A helical minibinder for the cobaltochelatase CbiX

The starting design is a 63-residue, three-helix minibinder that rests mainly by its first and third helices on its target, the sirohydrochlorin cobaltochelatase CbiX from Betaproteobacteria. All structures and outcomes here come from computation, with no affinity measured.

Target sequence: MPLDRDAIVLFAHGSRGARWSEPLLRLQAELLRSHPDLAVPIAYLELQPPTLEESLAALAASGKRRIAVAPVFWARGGHILDDLPGILAAFRQRCPDAEVQVLPVLSELPGITSFLAQAIAGMDAG

Starting binder sequence: SPAEERALERLRRAIDLLDISSPNPEIRRKAEAFRARGGNDRDDARRTLIEILAIIAREEAEQ

This is the structural model for those sequences.
């Protein structure tokens, strides 16, 4: 089934390490490969541009209407994502014709526990 | 063997995913050390993944 969205923002913490972003870029590339018409910008919580607010504004300005935010965070704990509801509420007020939803954090994805258990046990991935 | 290579690649992907999913520098350091050692040994990858998951579990318990 095709995705029911125009854009997915990969929302990550940010880092200045040269090799840190490689897995994030790989994730972006996989999404673009499987869904070539999807916009997949990367936005950061801190340490580097763009912010999530900036990325959402740019998507709306380019005509994207059905936007998802994919938090590339293991869990919601530690207040890391406390500002997210306010950011989304402000975006919805400024851009009422666009829809934005937040996808699950990594620990909440279906199948993640099974994947990690298989990797740890050394079972054949076959 | 192809099965062993697929298992190793799965471990590499899990380590990479957890590395980008946390601001904790200890996780970053363990992932970087694994890659610096070549990232080609399945037992090393498994140990690295388990150590990273332990750090995550401690963080969740402290919150």
């Amino acid at each position: 089934m095709p995705l029911d969205r125009d854009a997915i923002v990969l929302f990550a913490h940010g880092s200045r390490g040269a090799r840190w972003s490689e897995p994030l870029l790989r994730l972006q590339a996989e999404l673009l490969r499987s869904h070539p018409d999807l916009a997949v910008p990367i936005a950061y919580l801190e340490l580097q541009p763009p912010t999530l607010e900036e990325s959402l504004a740019a998507l709306a300005a380019s005509g994207k209407r059905r936007i998802a935010v994919a938090p590339v965070f293991w869990a919601r704990g530690g207040h890391i994502l406390d500002d997210l509801p306010g950011i989304l509420a402000a975006f919805r007020q400024r851009c009422p014709d666009a829809e934005v939803q937040v996808l699950p954090v990594l620990s909440e994805l279906p199948g993640i526990t099974s994947f990690l258990a298989q990797a740890i046990a050394g079972m054949d991935a076959g | 063997s192809p099965a062993e290579e697929r298992a190793l690649e799965r471990l590499r992907r899990a380590i990479d995913l957890l590395d980008i999913s946390s601001p904790n520098p200890e996780i970053r350091r363990k992932a970087e050390a694994f890659r610096a050692r070549g990232g080609n040994d399945r037992d090393d990858a498994r140990r690295t993944l388990i150590e990273i998951l332990a750090i995550i579990a401690r963080e969740e318990a402290e919150q």

At the end of binder helix 1, I20 sits among target W20, P23, L24 and V72, while binder S21 pairs backbones with target W74. Binder L18, I56 and E60 also meet that tryptophan. Earlier turns of helix 1 cover target F115 and A119, and helix 3 lies over target I120. Each design below modifies the template, meaning the best design so far.

1. Binder position 19 goes from D to Y. The aspartate hydrogen-bonds through its backbone to target W20. The replacement is predicted to improve binding and enters the template. The tyrosine lies against target W20, probably burying more of its ring. Binder S21 also gains contact with target V72, and binder R28 a hydrogen bond to the backbone of target G14.

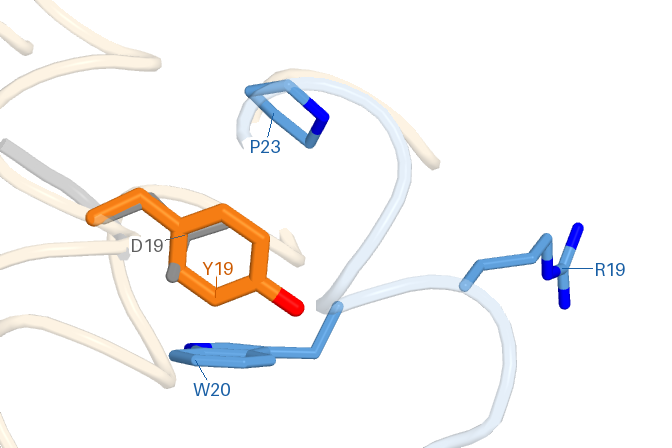
D to Y at position 19 beside target R19, W20 and P23, with the old side chain gray, the new one orange and target residues blue. Only one of the repeated predictions is pictured each time, with dashes for its possible hydrogen bonds; the text counts only contacts that most of the models share.

2. This design replaces R with A at position 13, in helix 1, where the template's arginine only grazes target F115. Computed binding goes up, and the alanine is kept. It makes equally little contact, so the gain may come from removing a positive charge, which lies near target R26 in the starting design.

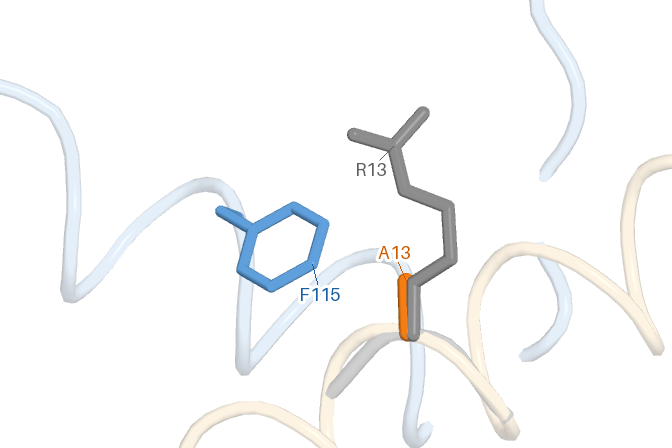
R to A at position 13, with target F115.

3. In helix 3, R to I at position 46 replaces a side chain that hydrogen-bonds to the backbone of target I120. This is predicted to impair binding, so the template keeps arginine. Isoleucine hardly reaches target I120 and has no side-chain donor, suggesting that length or polarity is useful here.

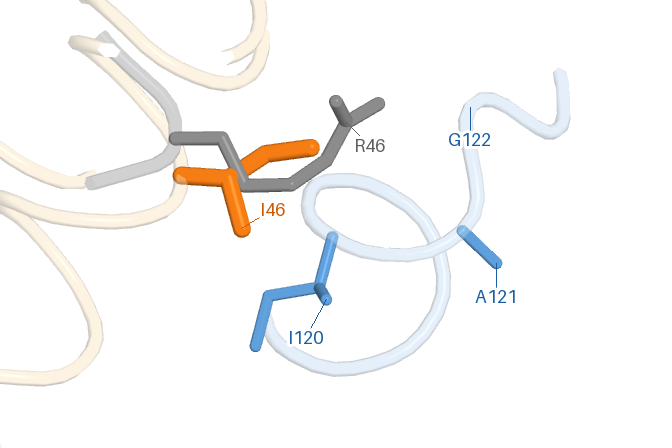
R to I at position 46, with target I120, A121 and G122.

4. The replacement is L to K at position 18, whose leucine rests against target W74. Computed binding falls sharply, and the template stands. No reliable pose emerges, so there are no new contacts to read. A plausible cause is the cost of burying a charge against an aromatic surface.

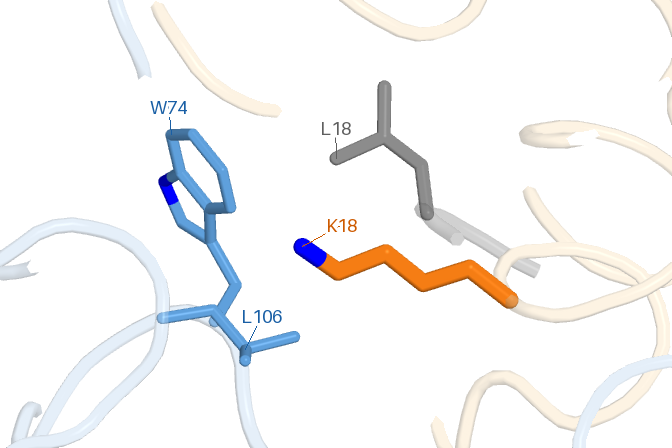
L to K at position 18, laid onto the earlier design's pose, with target W74 and L106.

5. Binder I56 meets target W74 from helix 3, and this design changes I to R at that position. Computed binding goes down, and the arginine is dropped. It still touches target W74, so the contacts alone do not explain the loss; a long, charged side chain may suit this patch poorly.

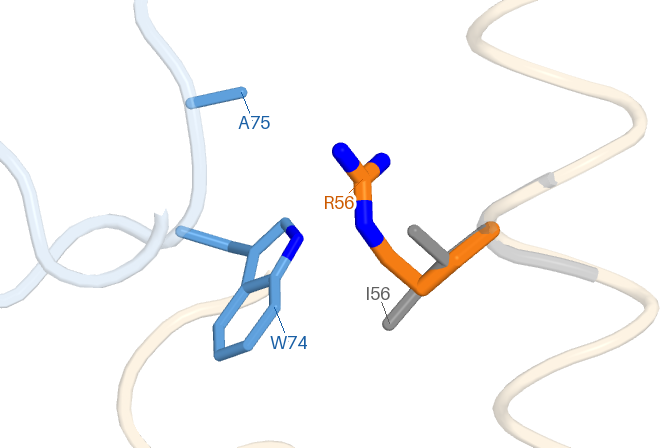
I to R at position 56, with target W74 and A75.

6. Two replacements come together: L to V at position 18 and R to W at position 28, in helix 2. The leucine contacts target W74, and the arginine hydrogen-bonds to target S15 and the backbone of target G14. The pair is predicted to impair binding and is not kept. Valine scarcely reaches target W74, while the new tryptophan trades the hydrogen bonds for contact with target W20. Either could be responsible.

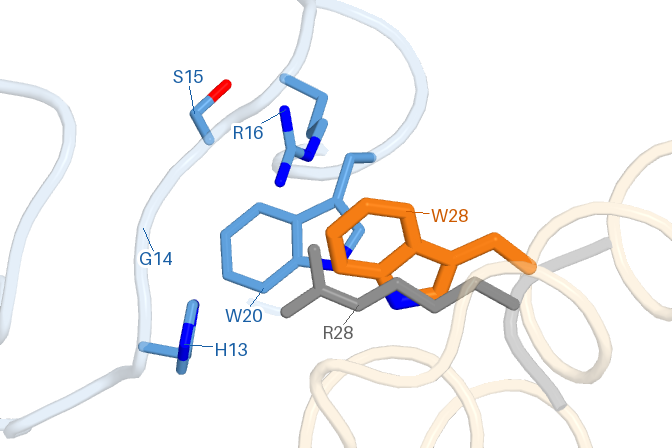
R to W at position 28, with target H13, G14, S15, R16 and W20.

7. L to V at position 18 now appears alone, again shortening the side chain beside target W74. Computed binding drops, so leucine stays. Valine does contact the tryptophan in this model, but probably covers it less well. Taken with the lysine result, this suggests a need for both reach and nonpolar character.

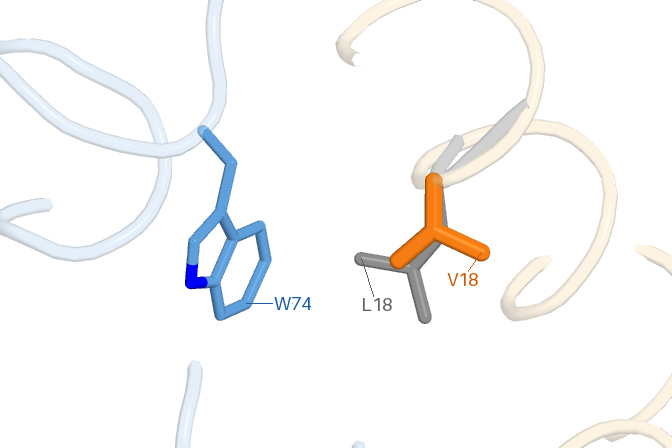
L to V at position 18, with target W74.

8. This design combines I to L at position 20 with R to Q at position 35. The isoleucine nestles among target W20, P23, L24 and V72; the arginine, in helix 2, forms a salt bridge with target E22 near the like charges of target R19 and R26. Computed binding goes down steeply, and neither is retained. Leucine keeps the same neighbors, while glutamine has no lasting contact. Binder R6 loses its salt bridge to target D124, and binder S21 its contact with target V72. The two effects cannot be separated here.

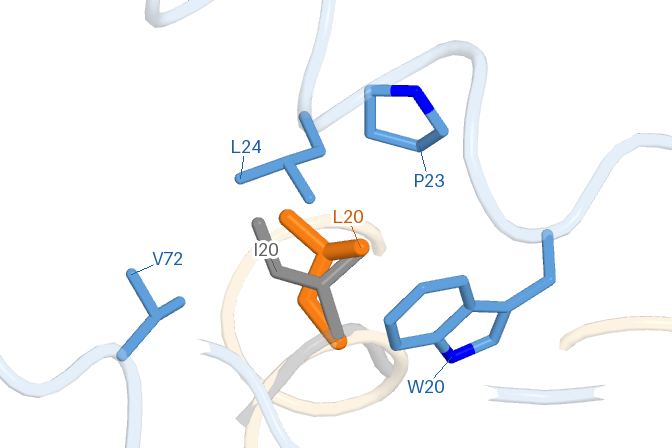
I to L at position 20, with target W20, P23, L24 and V72.

9. I to L at position 20 is paired with R to V at position 46, altering both the residue in the pocket by target L24 and the hydrogen-bond donor to target I120. The combination is predicted to impair binding severely, leaving the template as it is. The binder finds no dependable placement. Disturbing two parts of the interface may be the cause, though neither replacement can be singled out.

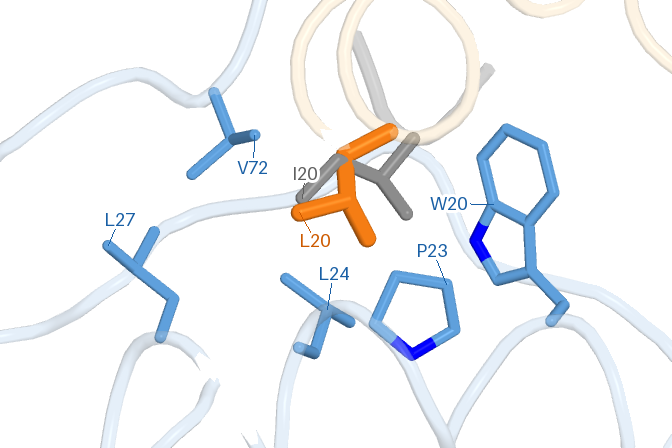
I to L at position 20, with target W20, P23, L24, L27 and V72.

10. Early in helix 1, A to S at position 7 adds a hydroxyl to a residue that just brushes target G122. Computed binding is essentially unchanged, and the template keeps alanine. Serine settles against target G122, while binder I50 loses contact with target I120. These shifts may offset each other or simply matter little.

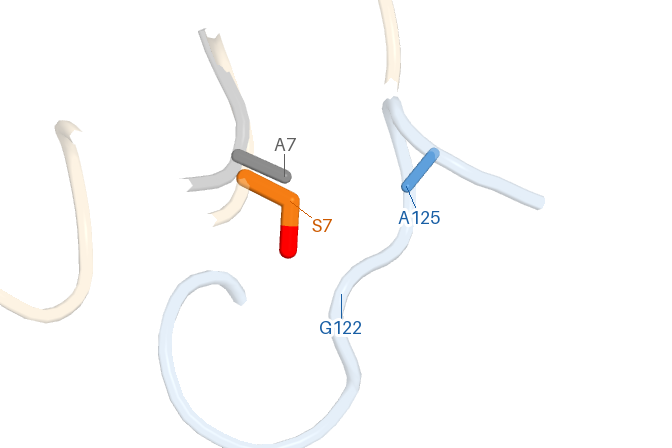
A to S at position 7, with target G122 and A125.

11. The sole replacement is I to L at position 20, in the pocket of target W20, P23, L24 and V72. Computed binding goes far down, so isoleucine remains. Leucine loses target W20, which binder E32 now touches, and binder S21 loses target V72. This replacement alone is thus enough for a large predicted loss. Since leucine keeps the pocket contacts in design 8, the likely issue is the finer fit of isoleucine's beta-branched shape.

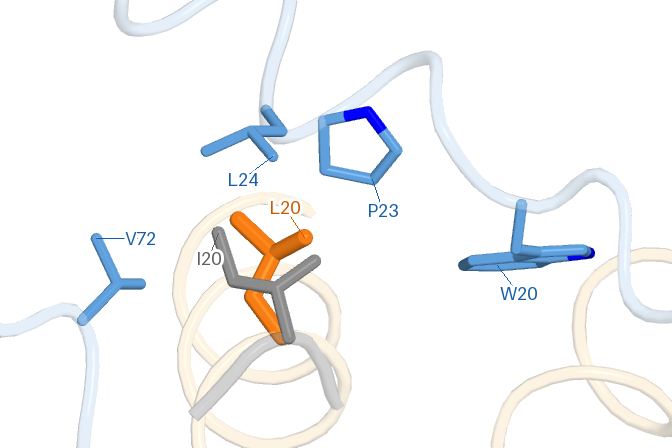
I to L at position 20, among target W20, P23, L24 and V72.

12. Adjacent residues grow, with A to W at position 13 and A to I at position 14. The first alanine skims target F115, and the second sits against it. Together the replacements are predicted to impair binding, and both are set aside. Tryptophan reaches target P23, R26, L27 and F115, and isoleucine meets target F115 and L116. Among other shifts, binder D16 loses its salt bridge to target R26 and approaches the like charge of target E22, while binder S21 and P23 lose target V72 and I80, respectively. The added bulk seems to unsettle existing contacts.

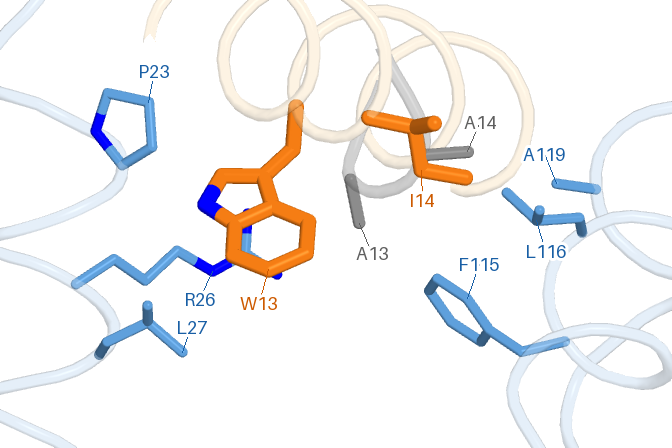
A to W at position 13 and A to I at position 14, with target P23, R26, L27, F115, L116 and A119.

13. Q to H at position 63 changes the binder's terminal residue, which lies against target G77. Computed binding holds about level, and the template is unaltered. Histidine makes no persistent contact, suggesting that the chain end contributes little.

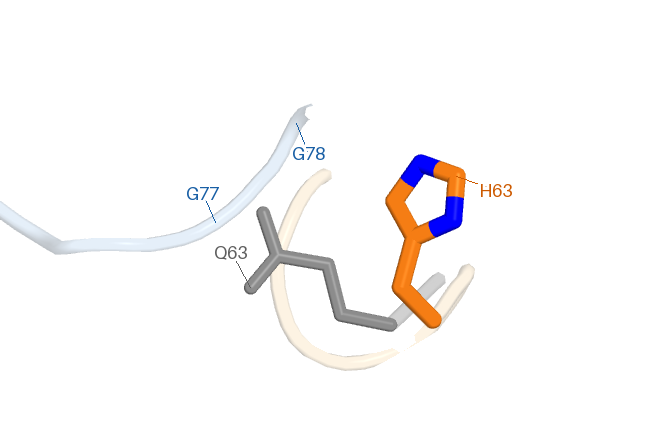
Q to H at position 63, with target G77 and G78.

14. Y to I at position 19 puts a branched aliphatic group where the tyrosine ring meets target W20. The result is a large fall in computed binding, and tyrosine stays. Isoleucine still touches target W20, but binder I20 no longer does, and binder S21 loses target V72. New contacts, including a salt bridge from binder E32 to target R19, do not compensate. The tyrosine probably helps seat the residues that follow it.

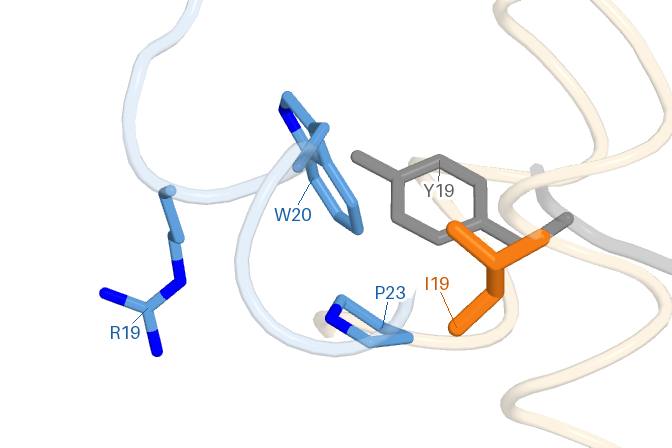
Y to I at position 19, with target R19, W20 and P23.

15. This design makes R to S at position 28 and I to V at position 56. The arginine hydrogen-bonds to target G14 and S15, and the isoleucine contacts target W74. Computed binding goes up, and both replacements join the template. Valine maintains the contact with target W74, serine has no stable partner, and binder R6 loses its salt bridge to target D124. The contacts do not explain the gain, and neither replacement can take the credit alone.

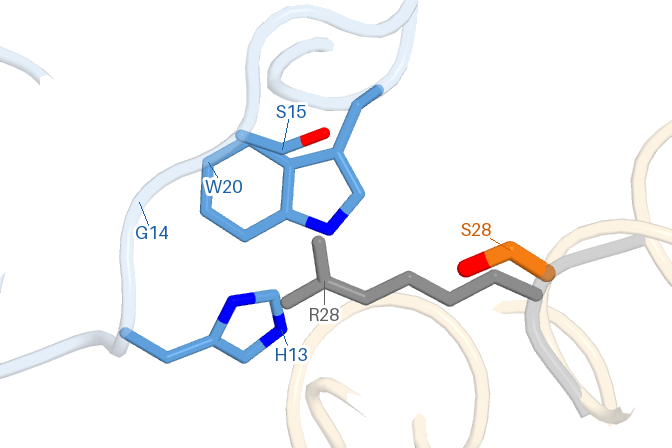
R to S at position 28, with target H13, G14, S15 and W20.

16. The replacement is A to Q at position 14, where the alanine's methyl group faces target F115. It is predicted to impair binding greatly and is not adopted. The model yields no trustworthy pose. There is probably too little room for a larger side chain, which would also fit the result with isoleucine in design 12.

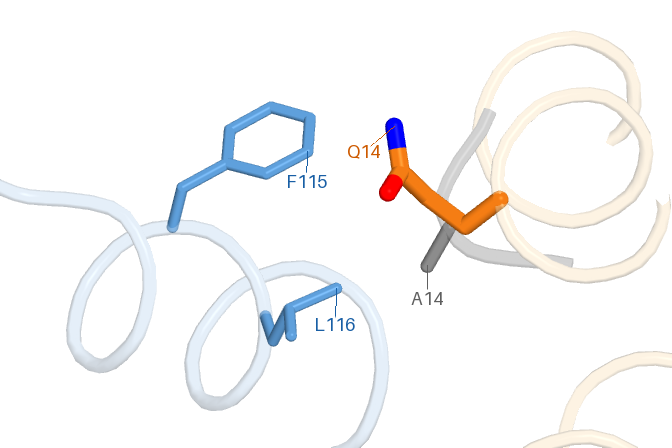
A to Q at position 14, with target F115 and L116.

The best design overall is design 15, with predicted binding far better than at the start. It carries D to Y at position 19, R to A at position 13, R to S at position 28 and I to V at position 56.

Final binder sequence: SPAEERALERLRAAIDLLYISSPNPEISRKAEAFRARGGNDRDDARRTLIEILAIVAREEAEQ

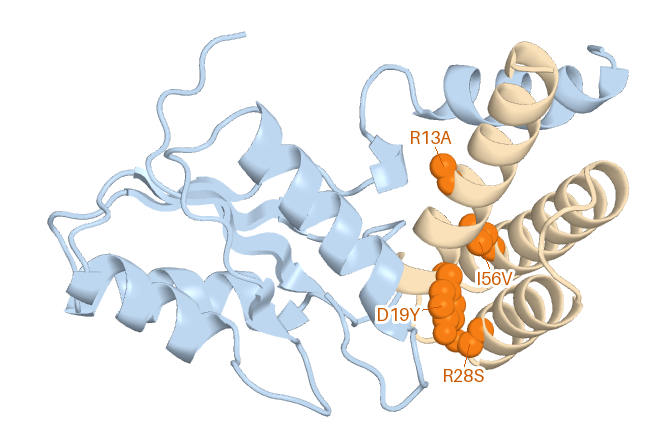
The whole final complex, with the target pale blue, the binder pale orange and side chains that differ from the start as orange spheres.

The predictions favor a closely fitted stretch at binder positions 18 to 21: leucine against target W74, tyrosine against target W20, isoleucine in the pocket by target L24 and V72, and a backbone hydrogen bond from position 21 to target W74. Around it, they favor alanine at binder positions 13 and 14, arginine at 46 reaching toward target I120, and a compact nonpolar residue at 56. Binder positions 7 and 63 each tolerate the one replacement tried, and the hydrogen bonds from position 28 are dispensable, at least alongside valine at 56.

They disfavor positive charge at binder positions 18 and 56 and added bulk facing target F115. Even conservative replacements in the central stretch call for caution: valine at binder position 18 lowers computed binding, and leucine at 20 lowers it greatly.